# A helical minibinder for a bacterial KfrA-domain protein

The target is a bacterial KfrA N-terminal DNA-binding domain-containing protein, possibly represented here only in part. The site considered consists of several helical segments and an adjoining loop.

Target sequence: MPQPSVVPEIRTVLEPYLERCHAAWTAMPLGARVPTLPSTDDGKVNVRALTLALGLKRHREQHFYNHAELTGLVNSIAEAQGLRGIKSRNQAETEDVEIADRIARVQKERGDLARLLAEREAVIERQRREIAALREQLRLLEETGMVVRTAAIR

Starting binder, two helices joined by a loop: MLSEEEEKLRILKEAIQQLLRATRRFLQQMDRAAASGSMSPEAIQRYFRIYARYQRRAIESIREYM

Co-folded model of the target and the binder:
């Protein structure tokens, strides 16, 4: 009987949890938001509290450090909430794999990833342009709206 | 004393700046994961979809605040 992969098991409970945390965070007024992920006093993700909040045994907390997939998933939300993310041990230490397999995988994945990153960069760049437009509107509002509103209040 | 509109603009600016920083760090994490081989292409695609959804929700909340 093969041992099931731990990452898909944890991801199954983690993704809905993160979705709820993010929804709750965006529901708060912009000026009054506090992190909805379990966090430490110094503004980091509290991995032990996260593990327990997911209903997982405490020893499973190590998987959030040891598996880049879990680390990245948590960090995607944590950094959006202004928390410092988890520092993954696997991102700092690459397990040695067969050289030929690693080279072939890297070359193929670079091509696929370049395309995926281009698509995601297009989405992100559109969002950046929307934010830049908001900044321009804020600047124009300061120049015209504050003057107009100040005059109306006078 | 800051007017109500000046306080709103400050909050919006800080929220937008935070979102830009989070997006940059997410892209850096994905680039590092791809370069190290620590994540499969399927995992990377999943993270992009998840993050894009989260970012869209954050942008929508900023627009509502305006």
């Amino acid at each position: 009987m093969p041992q099931p992969s731990v990452v898909p098991e944890i991801r199954t409970v983690l993704e809905p949890y993160l979705e709820r945390c993010h929804a709750a965070w965006t529901a708060m007024p912009l000026g009054a938001r506090v992190p909805t992920l379990p966090s430490t006093d110094d503004g980091k993700v509290n991995v032990r509290a996260l593990t327990l909040a997911l209903g997982l045994k405490r020893h499973r907390e190590q998987h959030f450090y040891n598996h880049a997939e879990l680390t990245g998933l948590v960090n995607s939300i944590a950094e959006a909430q202004g928390l410092r993310g988890i520092k993954s041990r696997n991102q700092a230490e690459t397990e040695d794999v067969e050289i030929a397999d690693r080279i072939a995988r890297v070359q193929k994945e670079r091509g696929d990833l370049a395309r995926l990153l281009a698509e995601r960069e297009a989405v992100i760049e559109r969002q950046r342009r929307e934010i830049a437009a908001l900044r321009e509107q804020l600047r124009l509002l300061e120049e015209t709206g504050m003057v107009v509103r100040t005059a109306a209040i006078r | 004393m800051l007017s109500e509109e000046e306080e709103k603009l400050r909050i919006l600016k800080e929220a937008i700046q935070q979102l830009l920083r989070a997006t940059r760090r997410f892209l850096q994490q994905m680039d590092r994961a791809a370069a190290s081989g620590s994540m499969s292409p399927e995992a990377i695609q999943r993270y992009f979809r998840i993050y894009a959804r989260y970012q869209r929700r954050a942008i929508e909340s900023i627009r509502e605040y305006m």

The structures are computer models, and every effect on binding is a prediction drawn from them rather than a measurement. Each round makes swaps in the incumbent, the best binder so far. The first incumbent is the starting design, which has no reliable placement on the target.

## 1. Q45->A and R57->T

Where Q45->A and R57->T are made, the binder's predicted affinity slips. Its second helix gives up an amide and a positive charge. Neither version docks convincingly, so contacts cannot explain the decline, and the starting design stays.

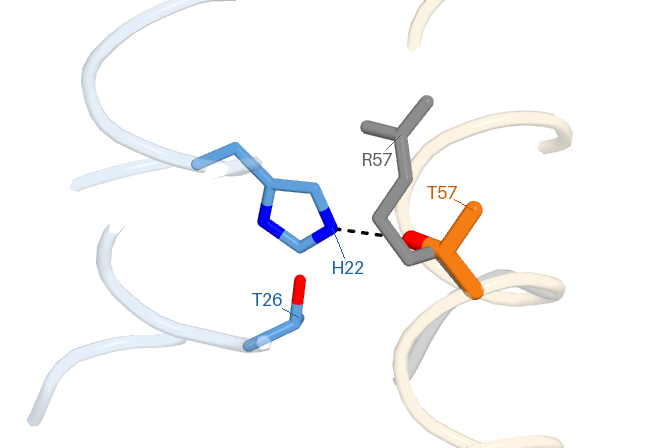
R57->T in overlay near target H22 and T26, with the old side chain gray, the new one orange and target residues blue. Dashes in these pictures mark polar contacts in a single prediction; the description keeps to bonds found in a majority of the models.

## 2. L20->Q and I44->Q

Under L20->Q and I44->Q, modelled affinity moves downward. Each binder helix trades a hydrophobic side chain for a polar one. Lost nonpolar packing is a possible cause, but placement remains uncertain. Both swaps are dropped.

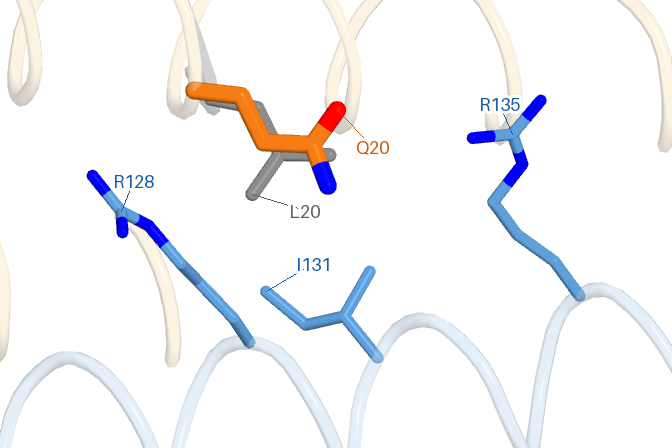
L20->Q with target R128, I131 and R135.

## 3. E6->I and S61->Q

The pair E6->I and S61->Q is predicted to be affinity-reducing. Removing an acid near one end of the binder and lengthening a polar side chain near the other yields no defined interface, and neither is kept.

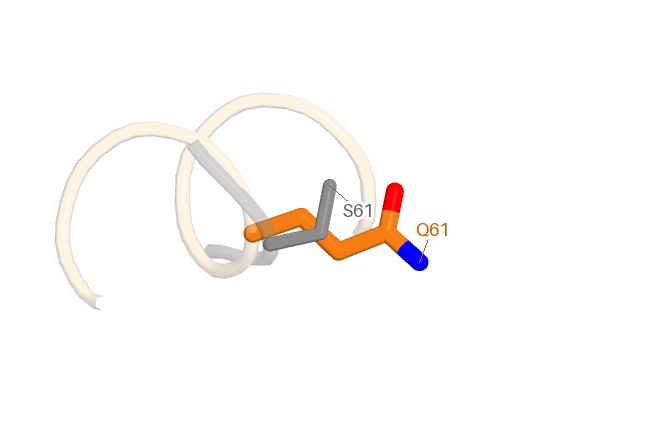
S61->Q in overlay, with no target residue near enough to draw.

## 4. L27->F and R57->A

The computed effect of L27->F and R57->A on binding, judged against the incumbent, is a reduction. The first helix gains an aromatic ring and the second loses a charge, with docking still unresolved. Binder R57 has now been removed in two rejected pairs, though never alone.

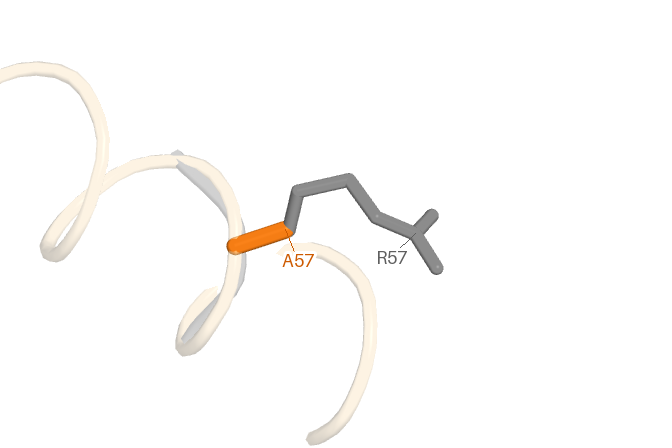
R57->A in overlay, without nearby target residues.

## 5. M39->E and A52->S

With M39->E and A52->S, expected affinity falls. The binder's loop acquires an acid and its second helix a hydroxyl. There are no dependable contacts to interpret, and the incumbent stands.

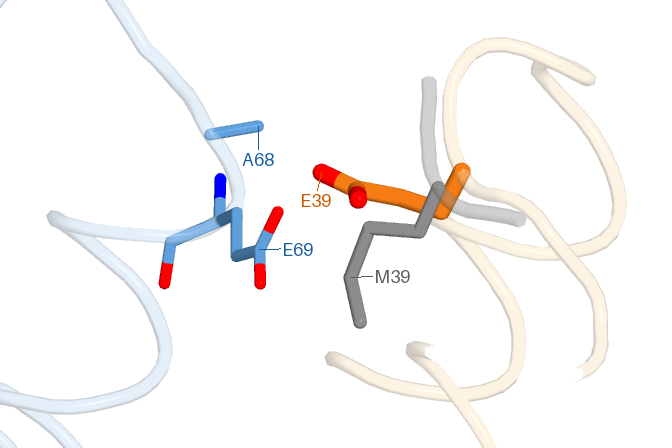
M39->E in overlay beside target A68 and E69.

## 6. Y51->L and Y65->L

Under Y51->L and Y65->L, predicted affinity declines. Leucine suits a helix but lacks tyrosine's broad ring and hydroxyl. The variant finds no settled position on the target and is discarded.

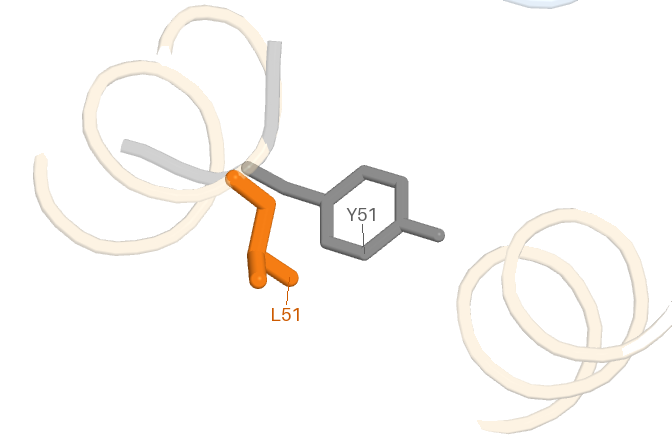
Y51->L in overlay, with no target residue in range.

## 7. F48->Q and R49->N

The variant carrying F48->Q and R49->N is classed as affinity-reducing in the models. Adjacent binder residues become amides, and asparagine may weaken the helix, although no trustworthy complex supports that inference. The swaps are left behind.

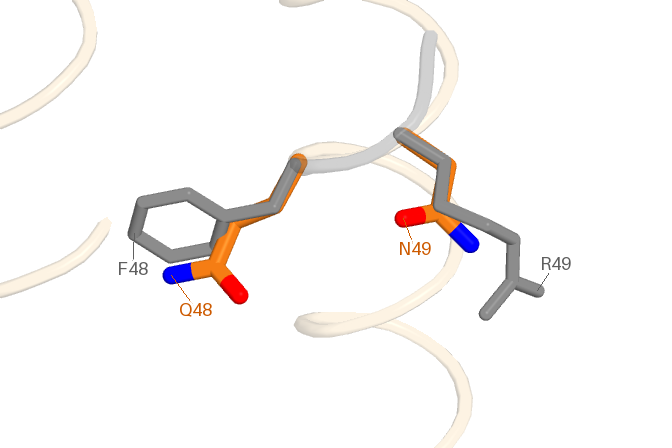
F48->Q and R49->N in overlay, without close target neighbors.

## 8. A43->L and S61->L

The predicted effect of A43->L and S61->L is weaker binding than the incumbent's. Extra hydrophobic bulk at both ends of the second helix fails to anchor the binder, and neither leucine is retained.

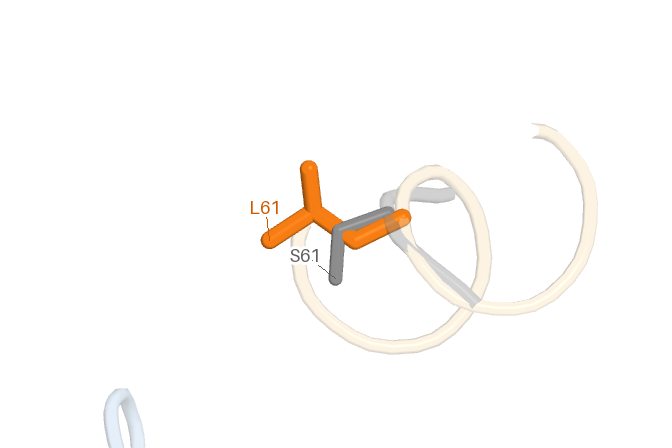
S61->L in overlay, with no target residue close by.

## 9. Q18->N and R46->Y

Where Q18->N and R46->Y are made, computed affinity slips. One binder amide shortens, and a cation becomes an aromatic. With the binding mode still unclear, so is the cause. The starting design continues.

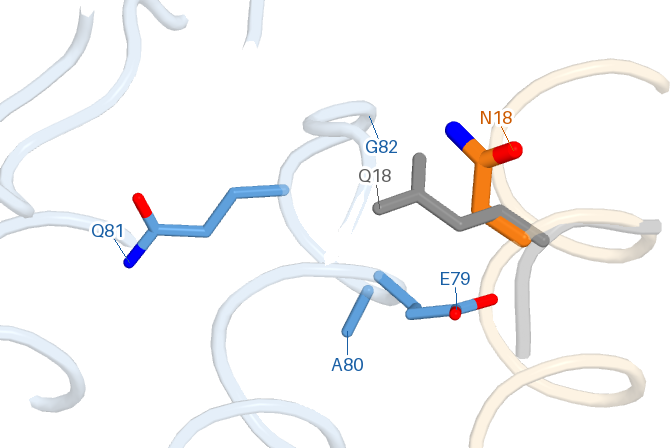
Q18->N in overlay near target E79, A80, Q81 and G82.

## 10. Q29->H and I44->W

Under Q29->H and I44->W, predicted affinity hardly moves. This variant can be placed on the target, but binder H29 only grazes target N75, and the large W44 ring finds no consistent partner. The incumbent is unchanged.

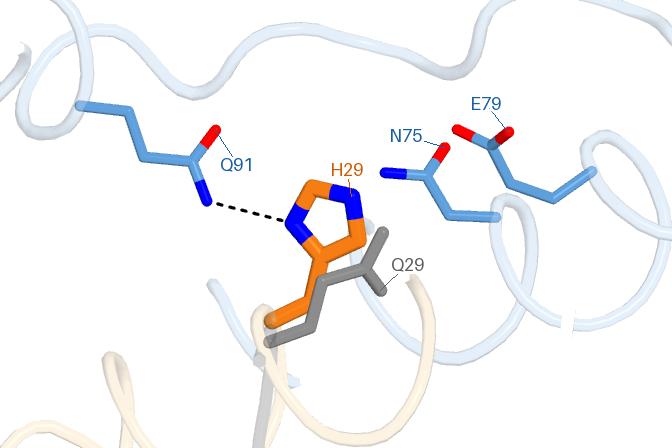
Q29->H in overlay near target N75, E79 and Q91.

## 11. I11->N and A22->I

The combination of I11->N and A22->I is computed to be affinity-reducing. The first helix loses a hydrophobic group at one position and gains a branched one at another. No credible interface emerges to explain the result, and both are dropped.

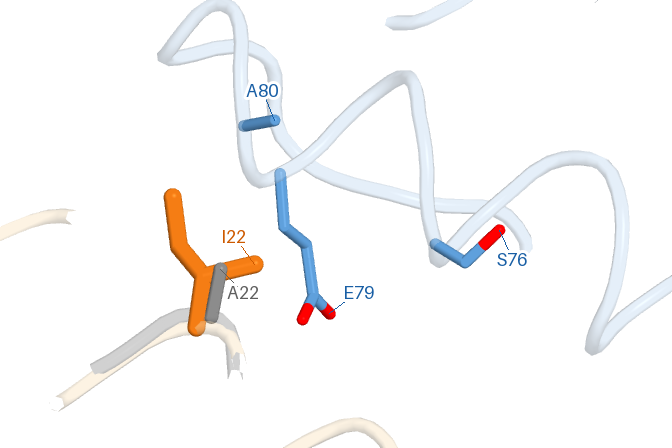
A22->I in overlay beside target S76, E79 and A80.

## 12. Y47->Q and A52->G

The predicted effect of Y47->Q and A52->G on binding is a large improvement. The previously unplaced binder now adopts a defined pose. Its Q47 hydrogen-bonds to the backbone of target E69 and rests against target G72 and L73, while the backbone of binder G52 hydrogen-bonds to target Q127.

Both replacements are smaller, which plausibly lets the second helix approach more closely. A slim amide can reach backbone atoms beside a target glycine, where a rigid ring may fit poorly. Neither swap is tested alone, and both pass into the new incumbent.

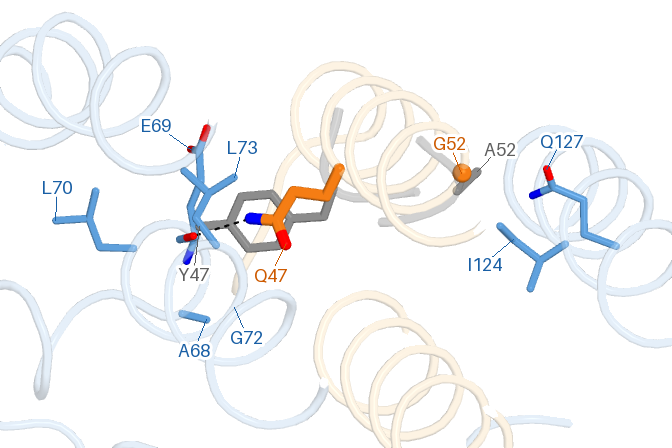
Y47->Q and A52->G among target residues including E69, G72, L73 and Q127.

## 13. I11->R and L20->K

Where I11->R and L20->K are made, modelled affinity drops steeply. In the incumbent, binder I11 lies against target L30 and G31, and binder L20 against target I131. The variant loses its defined pose, probably because charged groups suit these nonpolar contacts poorly. It is rejected.

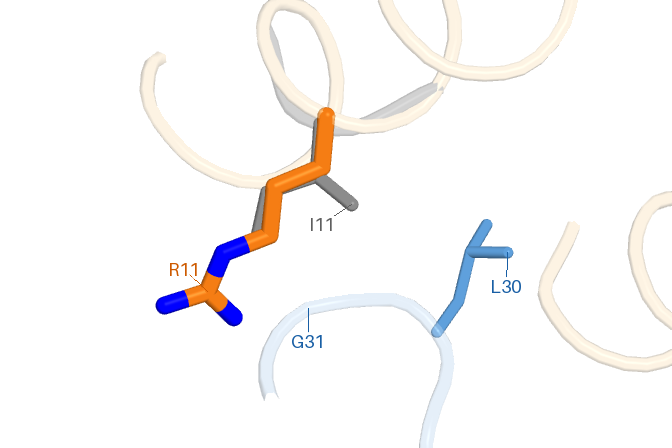
I11->R in overlay beside target L30 and G31.

## 14. R32->Q and Y51->L

Under R32->Q and Y51->L, predicted affinity moves sharply downward. Binder position 32 has no lasting target contact in either form. Binder Y51 only brushes target S76 and I124, and leucine loses even that.

These local changes seem too small to explain the fall. The pose also shifts, however, separating binder L9 from target L138 and E142, and binder I16 from target R135, so the cost may lie far from the swaps. The incumbent stays.

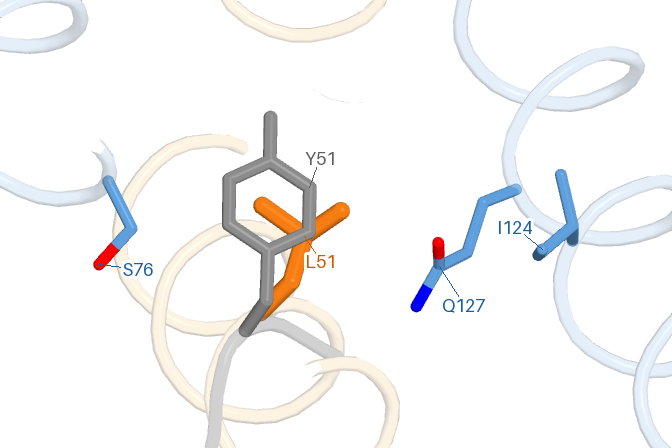
Y51->L with target S76, I124 and Q127.

## 15. Y54->I and R56->K

The pair Y54->I and R56->K is predicted to be roughly affinity-neutral. Like tyrosine, binder I54 fits against target H22 and I77 and keeps a backbone hydrogen bond with H22, suggesting that these contacts need no ring. Lysine preserves the charge of binder R56 but loses its salt bridge to target E130.

As the pose adjusts, binder R57 meets target A23 while binder I62 leaves target L30. Gains and losses may cancel, and the swaps are not adopted.

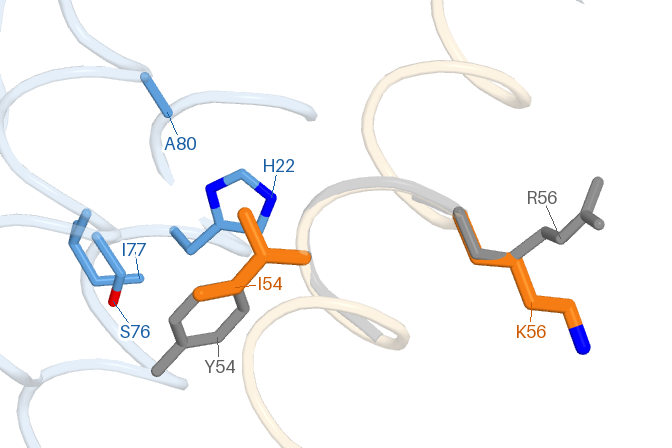
Y54->I and R56->K in overlay with target H22, S76, I77 and A80.

## 16. A15->L and Y51->F

The computed effect of A15->L and Y51->F on binding is a large reduction. Binder A15 sits against target L30, and binder Y51 lightly touches target S76 and I124. After the swaps, no reliable pose remains. Leucine may crowd the target loop, or the missing hydroxyl may matter. Neither swap is kept.

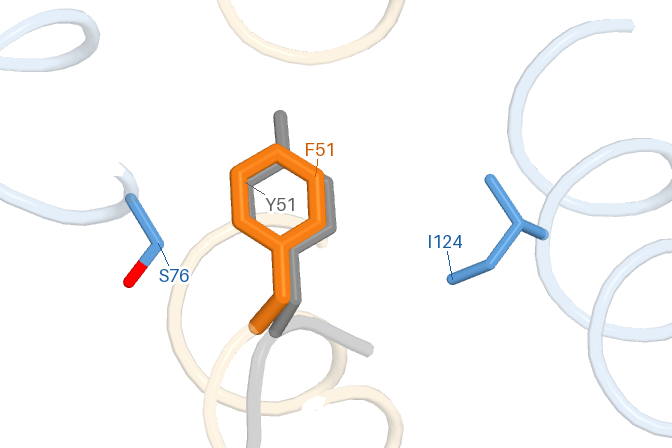
Y51->F in overlay near target S76 and I124.

## 17. A15->W and R63->V

Where A15->W and R63->V are made, expected affinity plunges. A bulky indole replaces the methyl facing target L30, and short valine replaces an arginine lying against target L134. Docking again becomes uncertain, and the incumbent holds. Both enlargements of binder A15 fit the idea of a tight space, though each has a companion swap.

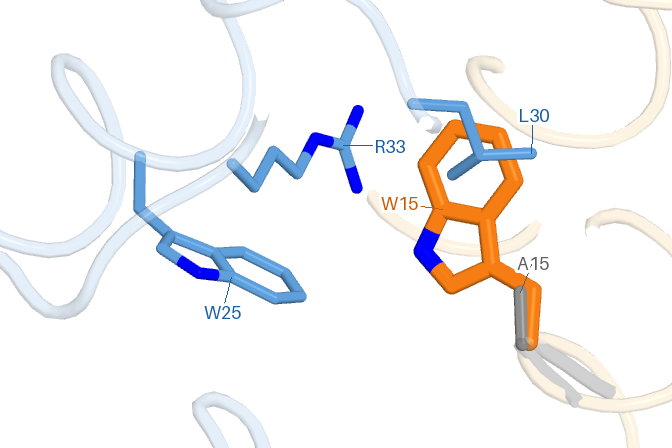
A15->W in overlay with target W25, L30 and R33.

## 18. Q29->R and Y65->W

Under Q29->R and Y65->W, predicted affinity moves strongly upward. Binder Q29 hydrogen-bonds to target N75, whereas arginine lies along N75, hydrogen-bonds to target S76 and forms a salt bridge with target E79. Its reach and charge appear well matched to this polar, acidic patch. Binder W65 keeps tyrosine's contact with target L30 and offers a broader ring.

The pose shifts, bringing binder R57 onto target A23, while binder L9 parts from target L141 and E142, and binder K13 from target L138. The two swaps share the credit, and both are carried forward.

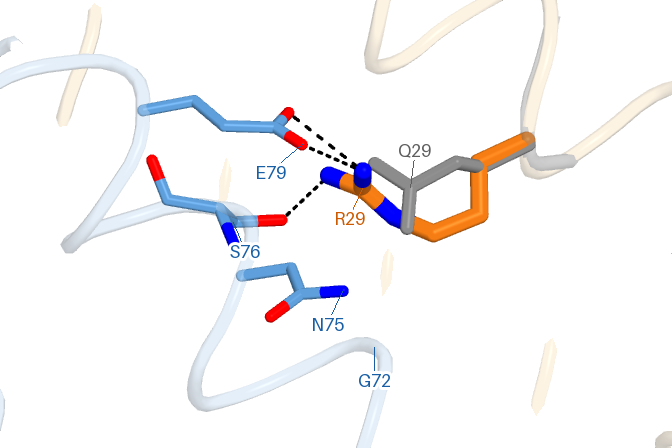
Q29->R in overlay with target G72, N75, S76 and E79.

## What the target asks of a binder

The best design overall comes from round 18 and combines Q29->R, Y47->Q, A52->G and Y65->W. It has a confidently modelled interface and is predicted to bind far better than the start.

Final sequence: MLSEEEEKLRILKEAIQQLLRATRRFLQRMDRAAASGSMSPEAIQRQFRIYGRYQRRAIESIREWM

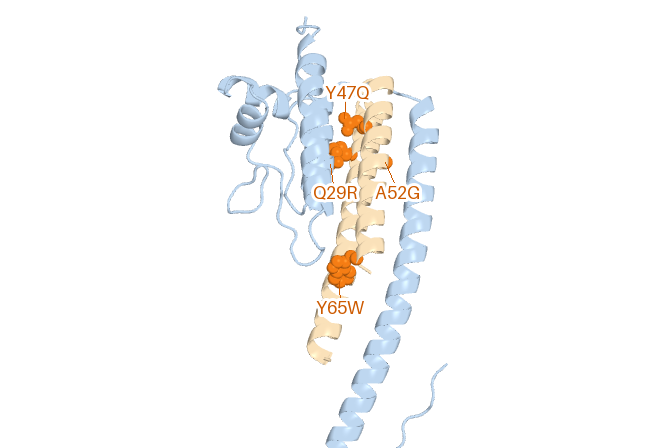
The final complex, with the target pale blue, the binder pale orange and side chains that differ from the start as orange spheres.

At the target loop around L30, the predictions favor nonpolar binder side chains: I11, I62, an aromatic such as W65, and a small A15. Along the target helix spanning A68 to A80, they favor a slender hydrogen-bonding residue at binder position 47, adopted together with glycine at 52, and a long cation at 29. Binder Q18, A22, R25, M39 and A43 line the same helix, and binder R46 pairs with target E69 despite the like charge of target R11 nearby.

On the target helix bearing H22, binder position 54 supplies hydrophobic bulk, apparently either aromatic or aliphatic. Binder I50 and R57 add packing, binder R53 forms a salt bridge with target E19, and binder S61 touches target T26 and hydrogen-bonds to target R33.

The predictions disfavor charge at binder positions 11 and 20, bulk at 15, and replacement of Y51, slight as its contacts appear. Each of these preferences is inferred from paired swaps, so the contribution of any single side chain remains uncertain.